# Design review: an antibody Fv against human RBM26

An arginine, set in a loop between a pair of asparagines and a phenylalanine, was the most distinctive residue of this site on human RNA-binding protein 26 (RBM26). Arginine offers a partner a positive charge, hydrogen-bond donors and a flat face to lie against.

Target sequence: TKLELRKVPPELNNISKLNEHFSRFGTLVNLQVAYNGDPEGALIQFATYEEAKKAISSTEAVLNNRFIKVYWHRE

Starting antibody Fv: VH: QVQLQESGAGLVKPSETLSLTCGVAGGSFSGYYWSWIRQPPGKGLEWIGEIYHSGSTNYNPSLKSRVTISVDTSKSQFSLKLSSVTAADTAVYYCARLGYSGFPSWGYFDYWGQGTLVTVSS VL: DIQMTQSPSILSASVGDRVTITCRASQSISSWLAWYQQKPGKAPTLVIYDASSLESGVPSRFSGTESGTEFTLTISSLQPDDFATYYCQQYDSYPLTFGQGTKLEIK

The predicted pose of the binder on its target:
């Protein structure tokens, strides 16, 4: 249910911006910026797997930046 | 398959605005980024900018002050305007689709138009 | 901006030769590099994406490799159809940038 972002420009790596983009795919239950000490990293957690799958399958660029990388989070 | 076709005036006077349209056929317009790329005669390629079907754009900083890319999703078309042209803007102009091989969208170009030469001459 | 530097600028070779073309990035770009072939009067066509993945329909004599910031396009046995100009292009960050090109000519 968790997605990990990398290469988020630090000026865009904030809760308001990420929530604006990702809430269209489902209910967010956790959102962490600067994840794991990486100023360009973030963690996005959805309530369900289907919502997370919808988000990672979208062709729309995160924050209008096609180089922001989205991965399934490994626990 | 996807076909892209550039159109517009091939001769533009200095200081005026270069204007081109790219028509897209044979595939989905939505869900992709669409780009303009140019090539001066005998020289290499320069990325001008891109647009998503929502109208969101990204431009090469070297051209940003003079470039406008726009989209008409209902016609499966996108366009380029480049203002205040000089002889340095003489080039073959290509439209192209950015390839998608999974999330996130990737920046390589899988389909290209045939290109159209635009000459800037008084 | 990430500068892509190609070498050589011109490469003369004969049919059957093994040829290599090099592209160096001014900083790390991971595997986010494509190679294009362009024949005179035509648009570029995609040959390799993600540094080493062969585009559908491209002959298997084409291959791509990477080492650090250096990327190599190899044609294992040159055919007449392969004489063209080749460009690399990075897509790690904006702006998208291309190498200056390598013209592959018949010897």

Residues are numbered sequentially along each chain, not by an antibody scheme, and binder positions are marked VH or VL. Every structure and effect on binding described here came from a predictive model and is presumably a sensible guess, but none was measured. Each step applied swaps to the incumbent, the best design up to that point.

## 1. VH 102 and VL 31

The first step changed VH glycine 102 to tyrosine in CDR-H3 and VL serine 31 to aspartate in CDR-L1. The starting design had no reliable placement on the target, so neither old residue had contacts to assign.

The variant ranked lower than the start. Its position was also uncertain, leaving no structural explanation and no way to separate the added ring from the added negative charge.

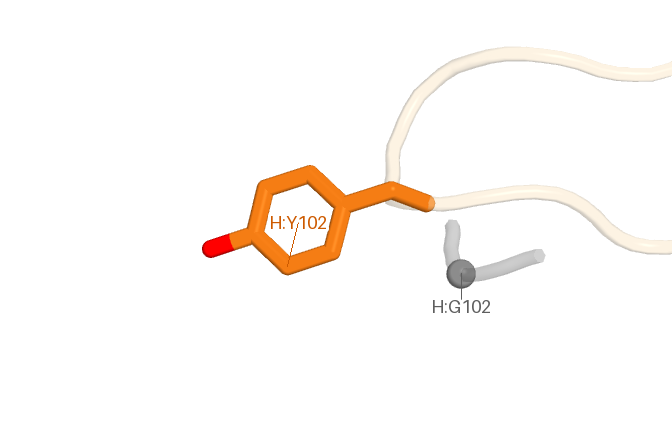
VH glycine 102 to tyrosine, with the old binder laid onto the new pose, the old residue gray and the new orange; target residues, blue in the close-ups, are too distant to appear here. In every panel, a dashed line is a polar contact in that particular model; the text follows the consensus of the predictions, so the two can differ.

## 2. VH 102 and VH 104

VH glycine 102 to tyrosine was next paired with VH proline 104 to glycine, both at CDR-H3 positions without established partners.

These swaps were predicted to diminish binding, and no dependable pose emerged. Proline restricts a backbone whereas glycine frees it, so the loop's preferred shape may have changed, though no contacts were available to support that idea.

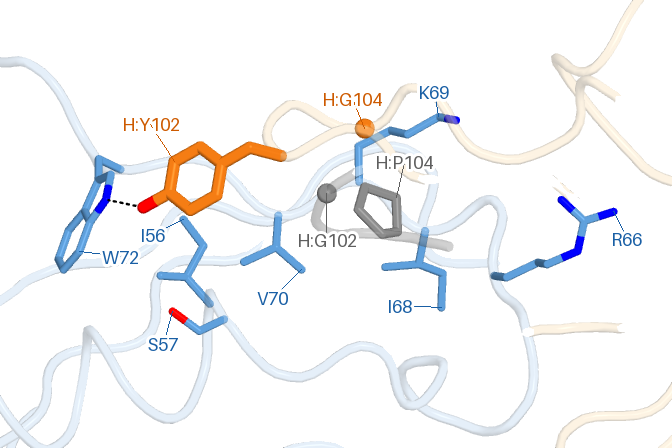
VH glycine 102 to tyrosine and proline 104 to glycine, with target residues including Arg66, Ile68, Lys69 and Trp72.

## 3. VH 102 and VL 30

Here VH glycine 102 to tyrosine came with VL serine 30 to tyrosine in CDR-L1. What the small original residues touched was unknown.

The result was a poorer predicted binder than the start. Tyrosines are common in antibody interfaces because they can both pack and hydrogen-bond, but adding these did not settle the Fv on the target.

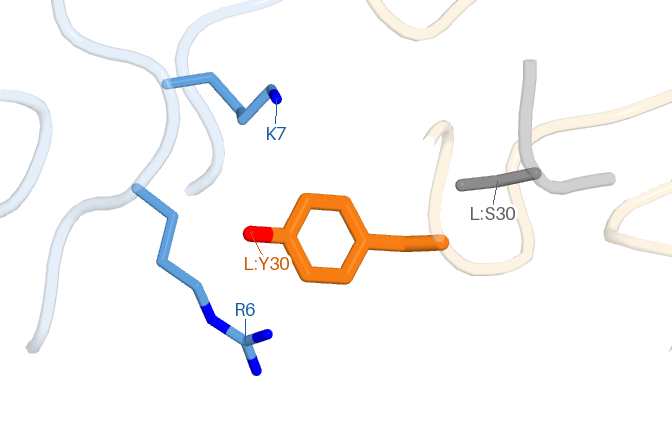
VL serine 30 to tyrosine, with target Arg6 and Lys7.

## 4. VH 54 and VH 102

This step combined VH serine 54 to arginine in CDR-H2 with VH glycine 102 to tyrosine, again with no trustworthy contacts for the old residues.

The pair was predicted to be tolerated, ranking about level with the start, which remained the incumbent. The placement stayed unresolved, so no partner could be named for the new positive charge.

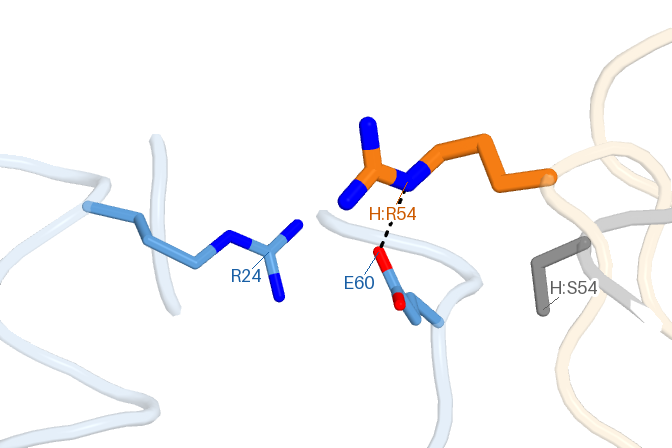
VH serine 54 to arginine, with target Arg24 and Glu60.

## 5. VH 53 and VH 102

At the neighbouring CDR-H2 position, VH histidine 53 to arginine accompanied VH glycine 102 to tyrosine. The histidine, like the glycine, had no assignable contact.

The variant ranked slightly lower and was set aside. With the complex still poorly defined, the small loss went unexplained.

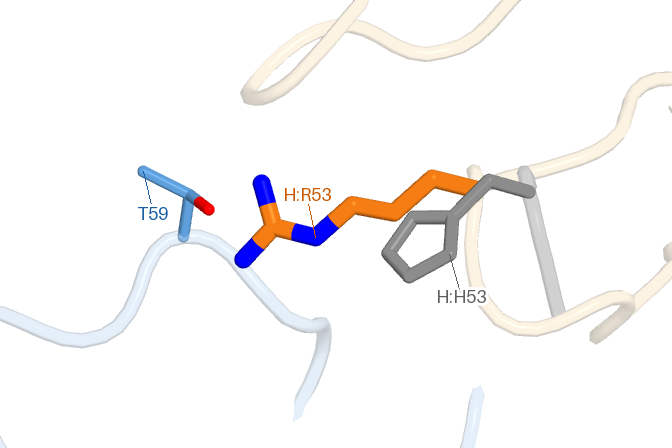
VH histidine 53 to arginine, with target Thr59.

## 6. VH 102 and VL 93

VH glycine 102 to tyrosine was joined by VL serine 93 to arginine in CDR-L3. Neither original residue had a known partner.

The modelled interface improved slightly, and this design became the incumbent. It had a credible pose, in which VH Tyr102 rested against target Thr59 and VL Arg93 formed a salt bridge with target Glu40. A long, positive side chain reaching a carboxylate may have helped orient the Fv, although this step alone could not divide the credit.

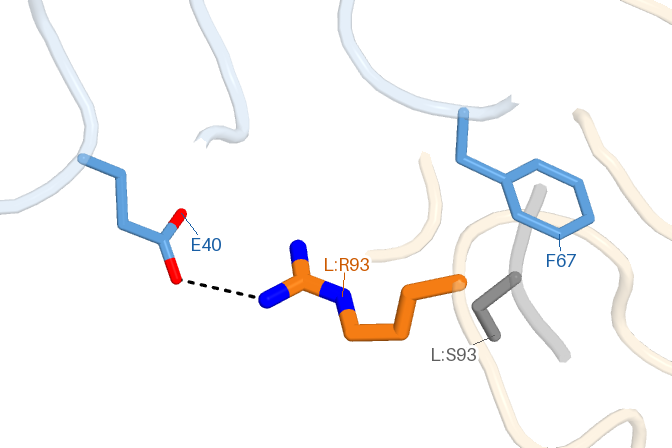
VL serine 93 to arginine, with target Glu40 and Phe67.

## 7. VH 57, VH 105 and VL 94

The swaps were VH threonine 57 to leucine, VH serine 105 to glutamine and VL tyrosine 94 to valine. In CDR-H2, VH Thr57 had made a backbone hydrogen bond to target Asn64, and in CDR-H3, VH Ser105 had hydrogen-bonded to the backbone of target Arg66. VL Tyr94 in CDR-L3 had lain against target Asn65 and Phe67 while hydrogen-bonding to Arg66.

The combination was predicted to be damaging, and the pose became uncertain. Valine lacks tyrosine's broad ring and hydroxyl, a plausible cost, but either VH swap could also have been responsible.

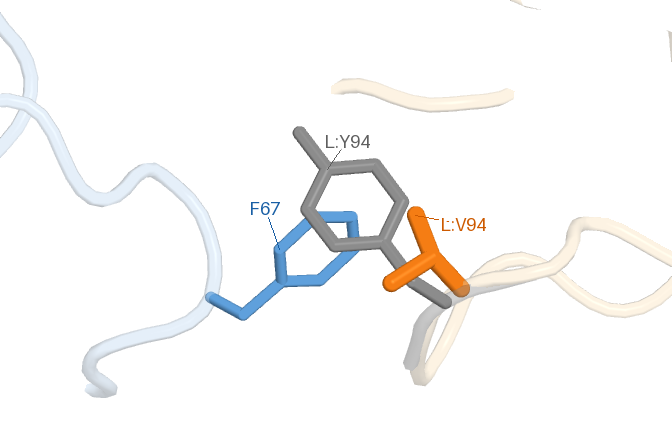
VL tyrosine 94 to valine, with the old binder laid onto the new pose and target Phe67 drawn.

## 8. VL 93

A single swap, VL arginine 93 to serine, replaced the side chain that had paired with target Glu40. VH Tyr102 stayed.

The reversal was predicted to diminish binding, so the incumbent kept its arginine. The serine variant could no longer be placed reliably. This suggested that the salt bridge helped hold that version of the interface together and that VH Tyr102 was insufficient by itself.

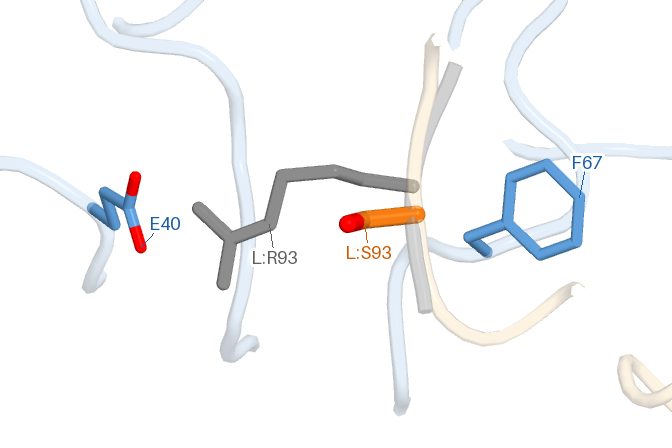
VL arginine 93 to serine, with target Glu40 and Phe67.

## 9. VH 98, VH 105 and VL 93

VH leucine 98 to glycine and VH serine 105 to aspartate, both in CDR-H3, were made alongside VL arginine 93 to serine. VH Leu98 had only grazed target Arg66, VH Ser105 had hydrogen-bonded to that residue's backbone, and VL Arg93 had bridged to target Glu40.

This was a better predicted binder, and all three swaps passed into the new incumbent. VH Gly98 made a backbone hydrogen bond to target Arg66, VH Asp105 formed a salt bridge with Lys69 on a target strand, and VL Ser93 just brushed target Phe67. Removing leucine's bulk may have let the main chain approach the target arginine, while aspartate complemented the lysine's charge. Since the VL swap alone had ranked lower, the gain probably came from one or both VH swaps.

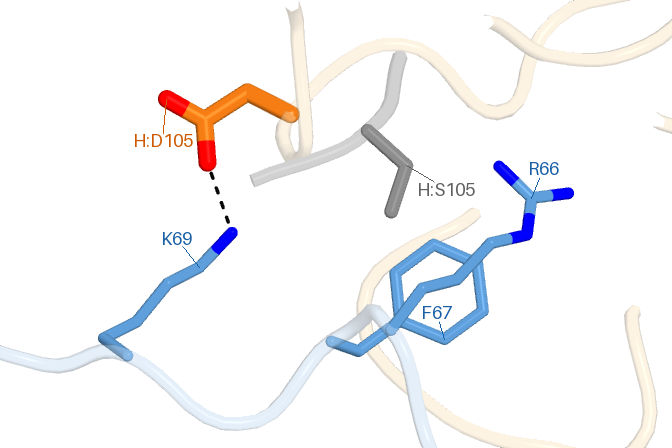
VH serine 105 to aspartate, with target Arg66, Phe67 and Lys69.

## 10. VH 98, VH 105 and VL 94

VH glycine 98 to leucine and VH aspartate 105 to serine were combined with VL tyrosine 94 to tryptophan. The VH residues had engaged target Arg66 and Lys69 respectively, and the tyrosine had covered target Asn65 and Phe67.

The modelled interface deteriorated sharply, with no dependable pose remaining. Tryptophan may have been too bulky, but the VH reversals offered an explanation of their own: apart from the tryptophan, this was the poorly defined design of step 8.

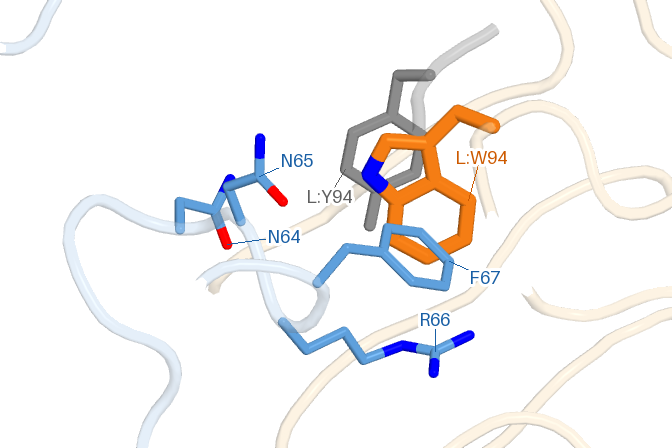
VL tyrosine 94 to tryptophan, with target Asn64, Asn65, Arg66 and Phe67.

## 11. VH 98, VH 103 and VH 105

Within CDR-H3, VH glycine 98 to leucine and VH aspartate 105 to serine came with VH phenylalanine 103 to leucine. The glycine had hydrogen-bonded to target Arg66 and the aspartate had paired with target Lys69, while the phenylalanine had no consistent partner.

The variant ranked far lower, and its placement was unclear. The phenylalanine might have supported the loop's shape, but the swaps shared with step 10 were the likelier cause.

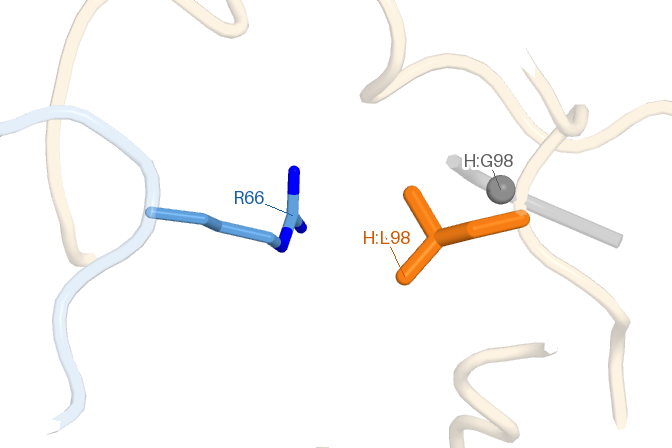
VH glycine 98 to leucine, with target Arg66.

## 12. VH 98, VH 105 and VL 30

VL serine 30 to aspartate in CDR-L1 accompanied VH glycine 98 to leucine and VH aspartate 105 to serine. The VL serine had made no lasting contact, whereas the VH residues had held target Arg66 and Lys69.

These swaps were predicted to be severely damaging and again left the pose unresolved. Large losses with three different companion swaps pointed to the VH pair, though they did not reveal which member mattered more.

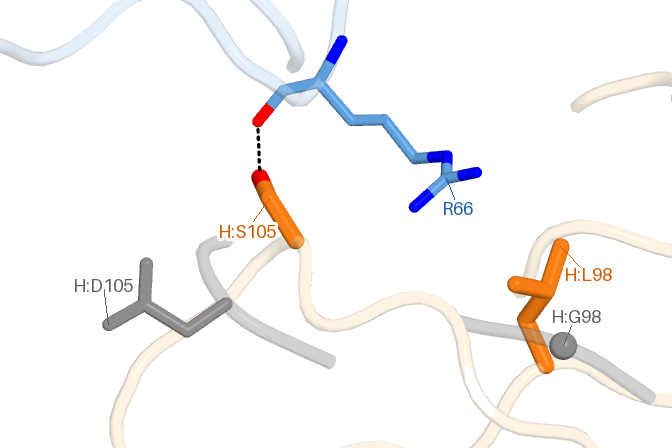
VH aspartate 105 to serine and glycine 98 to leucine, with the old binder laid onto the new pose and target Arg66 drawn.

## 13. VL 93

VL serine 93 to arginine was made alone, on the incumbent carrying VH Gly98, Tyr102 and Asp105. The serine had made only glancing contact with target Phe67.

The swap was predicted to boost binding and was carried forward. VL Arg93 again formed a salt bridge with target Glu40, probably because it had the reach and charge that serine lacked. Together with step 8, this isolated a predicted preference for arginine with two different CDR-H3 sequences.

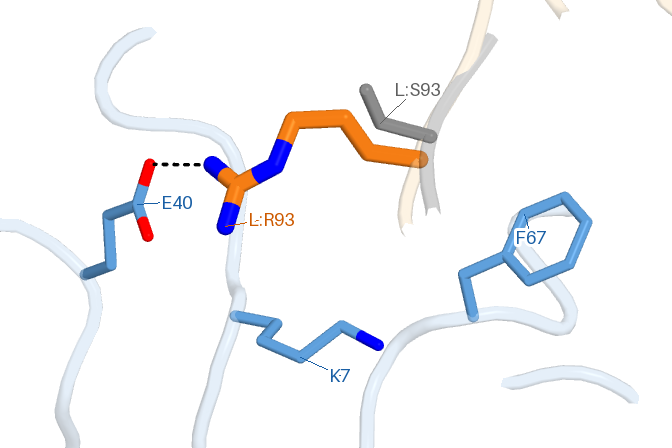
VL serine 93 to arginine, with target Lys7, Glu40 and Phe67.

## 14. VH 31

VH glycine 31 to asparagine altered a CDR-H1 position that had no persistent contact with the target.

The design ranked lower and was dropped. The asparagine found no steady partner either, so the contacts did not explain the loss.

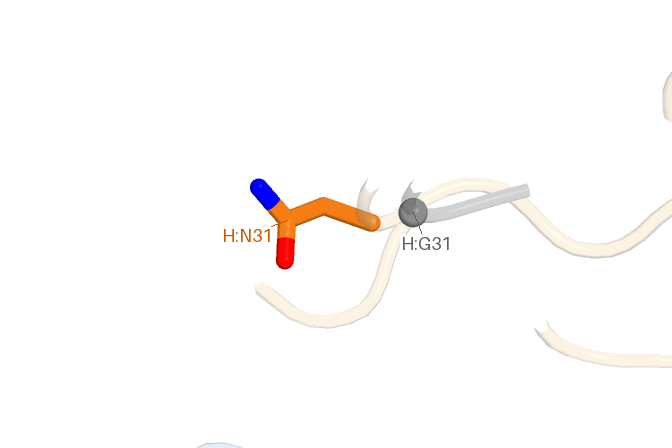
VH glycine 31 to asparagine, with no target residue near enough to be drawn.

## 15. VH 31, VH 100 and VH 106

VH glycine 31 to arginine was combined with two CDR-H3 swaps, VH tyrosine 100 to phenylalanine and VH tryptophan 106 to threonine. Of the old residues, only the tryptophan had engaged the target consistently, through a backbone hydrogen bond to Arg66.

The set was predicted to be tolerated, ranking about the same, and the incumbent stayed. VH Arg31 skimmed target Thr59, VH Phe100 had no regular partner, and VH Thr106 only brushed target Arg66. Elsewhere, VH Pro104 settled against target Arg66, while the VH Gly98 hydrogen bond and the VH Asp105 salt bridge disappeared. The new packing may have offset those losses, suggesting that CDR-H3 had more than one workable arrangement.

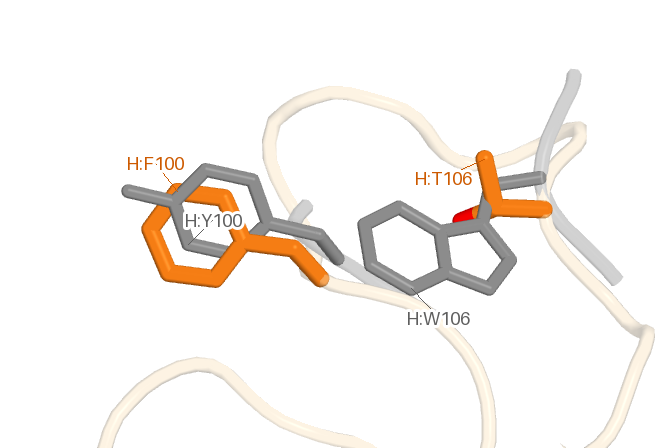
VH tryptophan 106 to threonine and tyrosine 100 to phenylalanine, with no target residue near enough to be drawn.

## The best design and what the target favored

The step 13 design was the best overall and ranked far higher than the start, with moderate confidence in its predicted interface. It carried VH leucine 98 to glycine, VH glycine 102 to tyrosine, VH serine 105 to aspartate and VL serine 93 to arginine.

Final sequence: VH: QVQLQESGAGLVKPSETLSLTCGVAGGSFSGYYWSWIRQPPGKGLEWIGEIYHSGSTNYNPSLKSRVTISVDTSKSQFSLKLSSVTAADTAVYYCARGGYSYFPDWGYFDYWGQGTLVTVSS VL: DIQMTQSPSILSASVGDRVTITCRASQSISSWLAWYQQKPGKAPTLVIYDASSLESGVPSRFSGTESGTEFTLTISSLQPDDFATYYCQQYDRYPLTFGQGTKLEIK

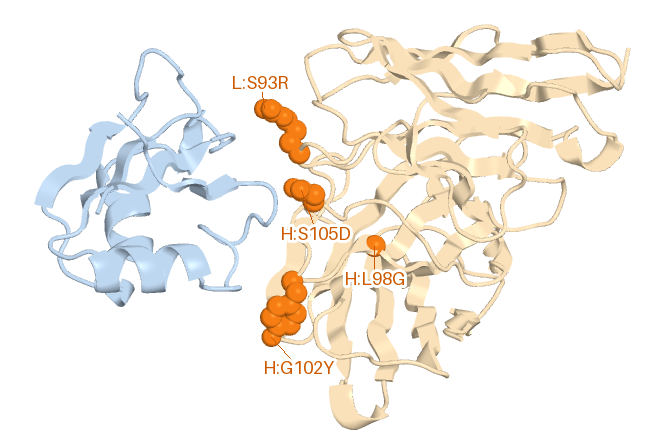
The whole final complex, with the target pale blue, the binder pale orange and side chains that differ from the start as orange spheres.

The predictions favored a binder that surrounded target Arg66, with an aromatic ring from VH Tyr33, a carboxylate from VH Glu50, and backbone hydrogen bonds from VH Gly98 and Trp106. Along the same target loop, VH Thr57 and Asn58 hydrogen-bonded to Asn64, VL Tyr94 lay against Asn65 and Phe67, and VL Leu96 added hydrophobic contact with Phe67. VH Tyr102 rested on target Thr59, although its own contribution was never isolated.

Complementary charges surrounded that core. VL Arg93 paired with target Glu40, the untested VL Asp92 with target Lys7, and VH Asp105 with target Lys69, which also made a backbone hydrogen bond with VH Pro104.

The best-supported predicted preferences were a long, positive side chain at VL 93 and the combination of glycine at VH 98 with aspartate at VH 105. The predictions argued against returning that pair to leucine and serine, and against asparagine at VH 31. More tentatively, they favored keeping tyrosine at VL 94, where valine and tryptophan were tried only alongside other swaps.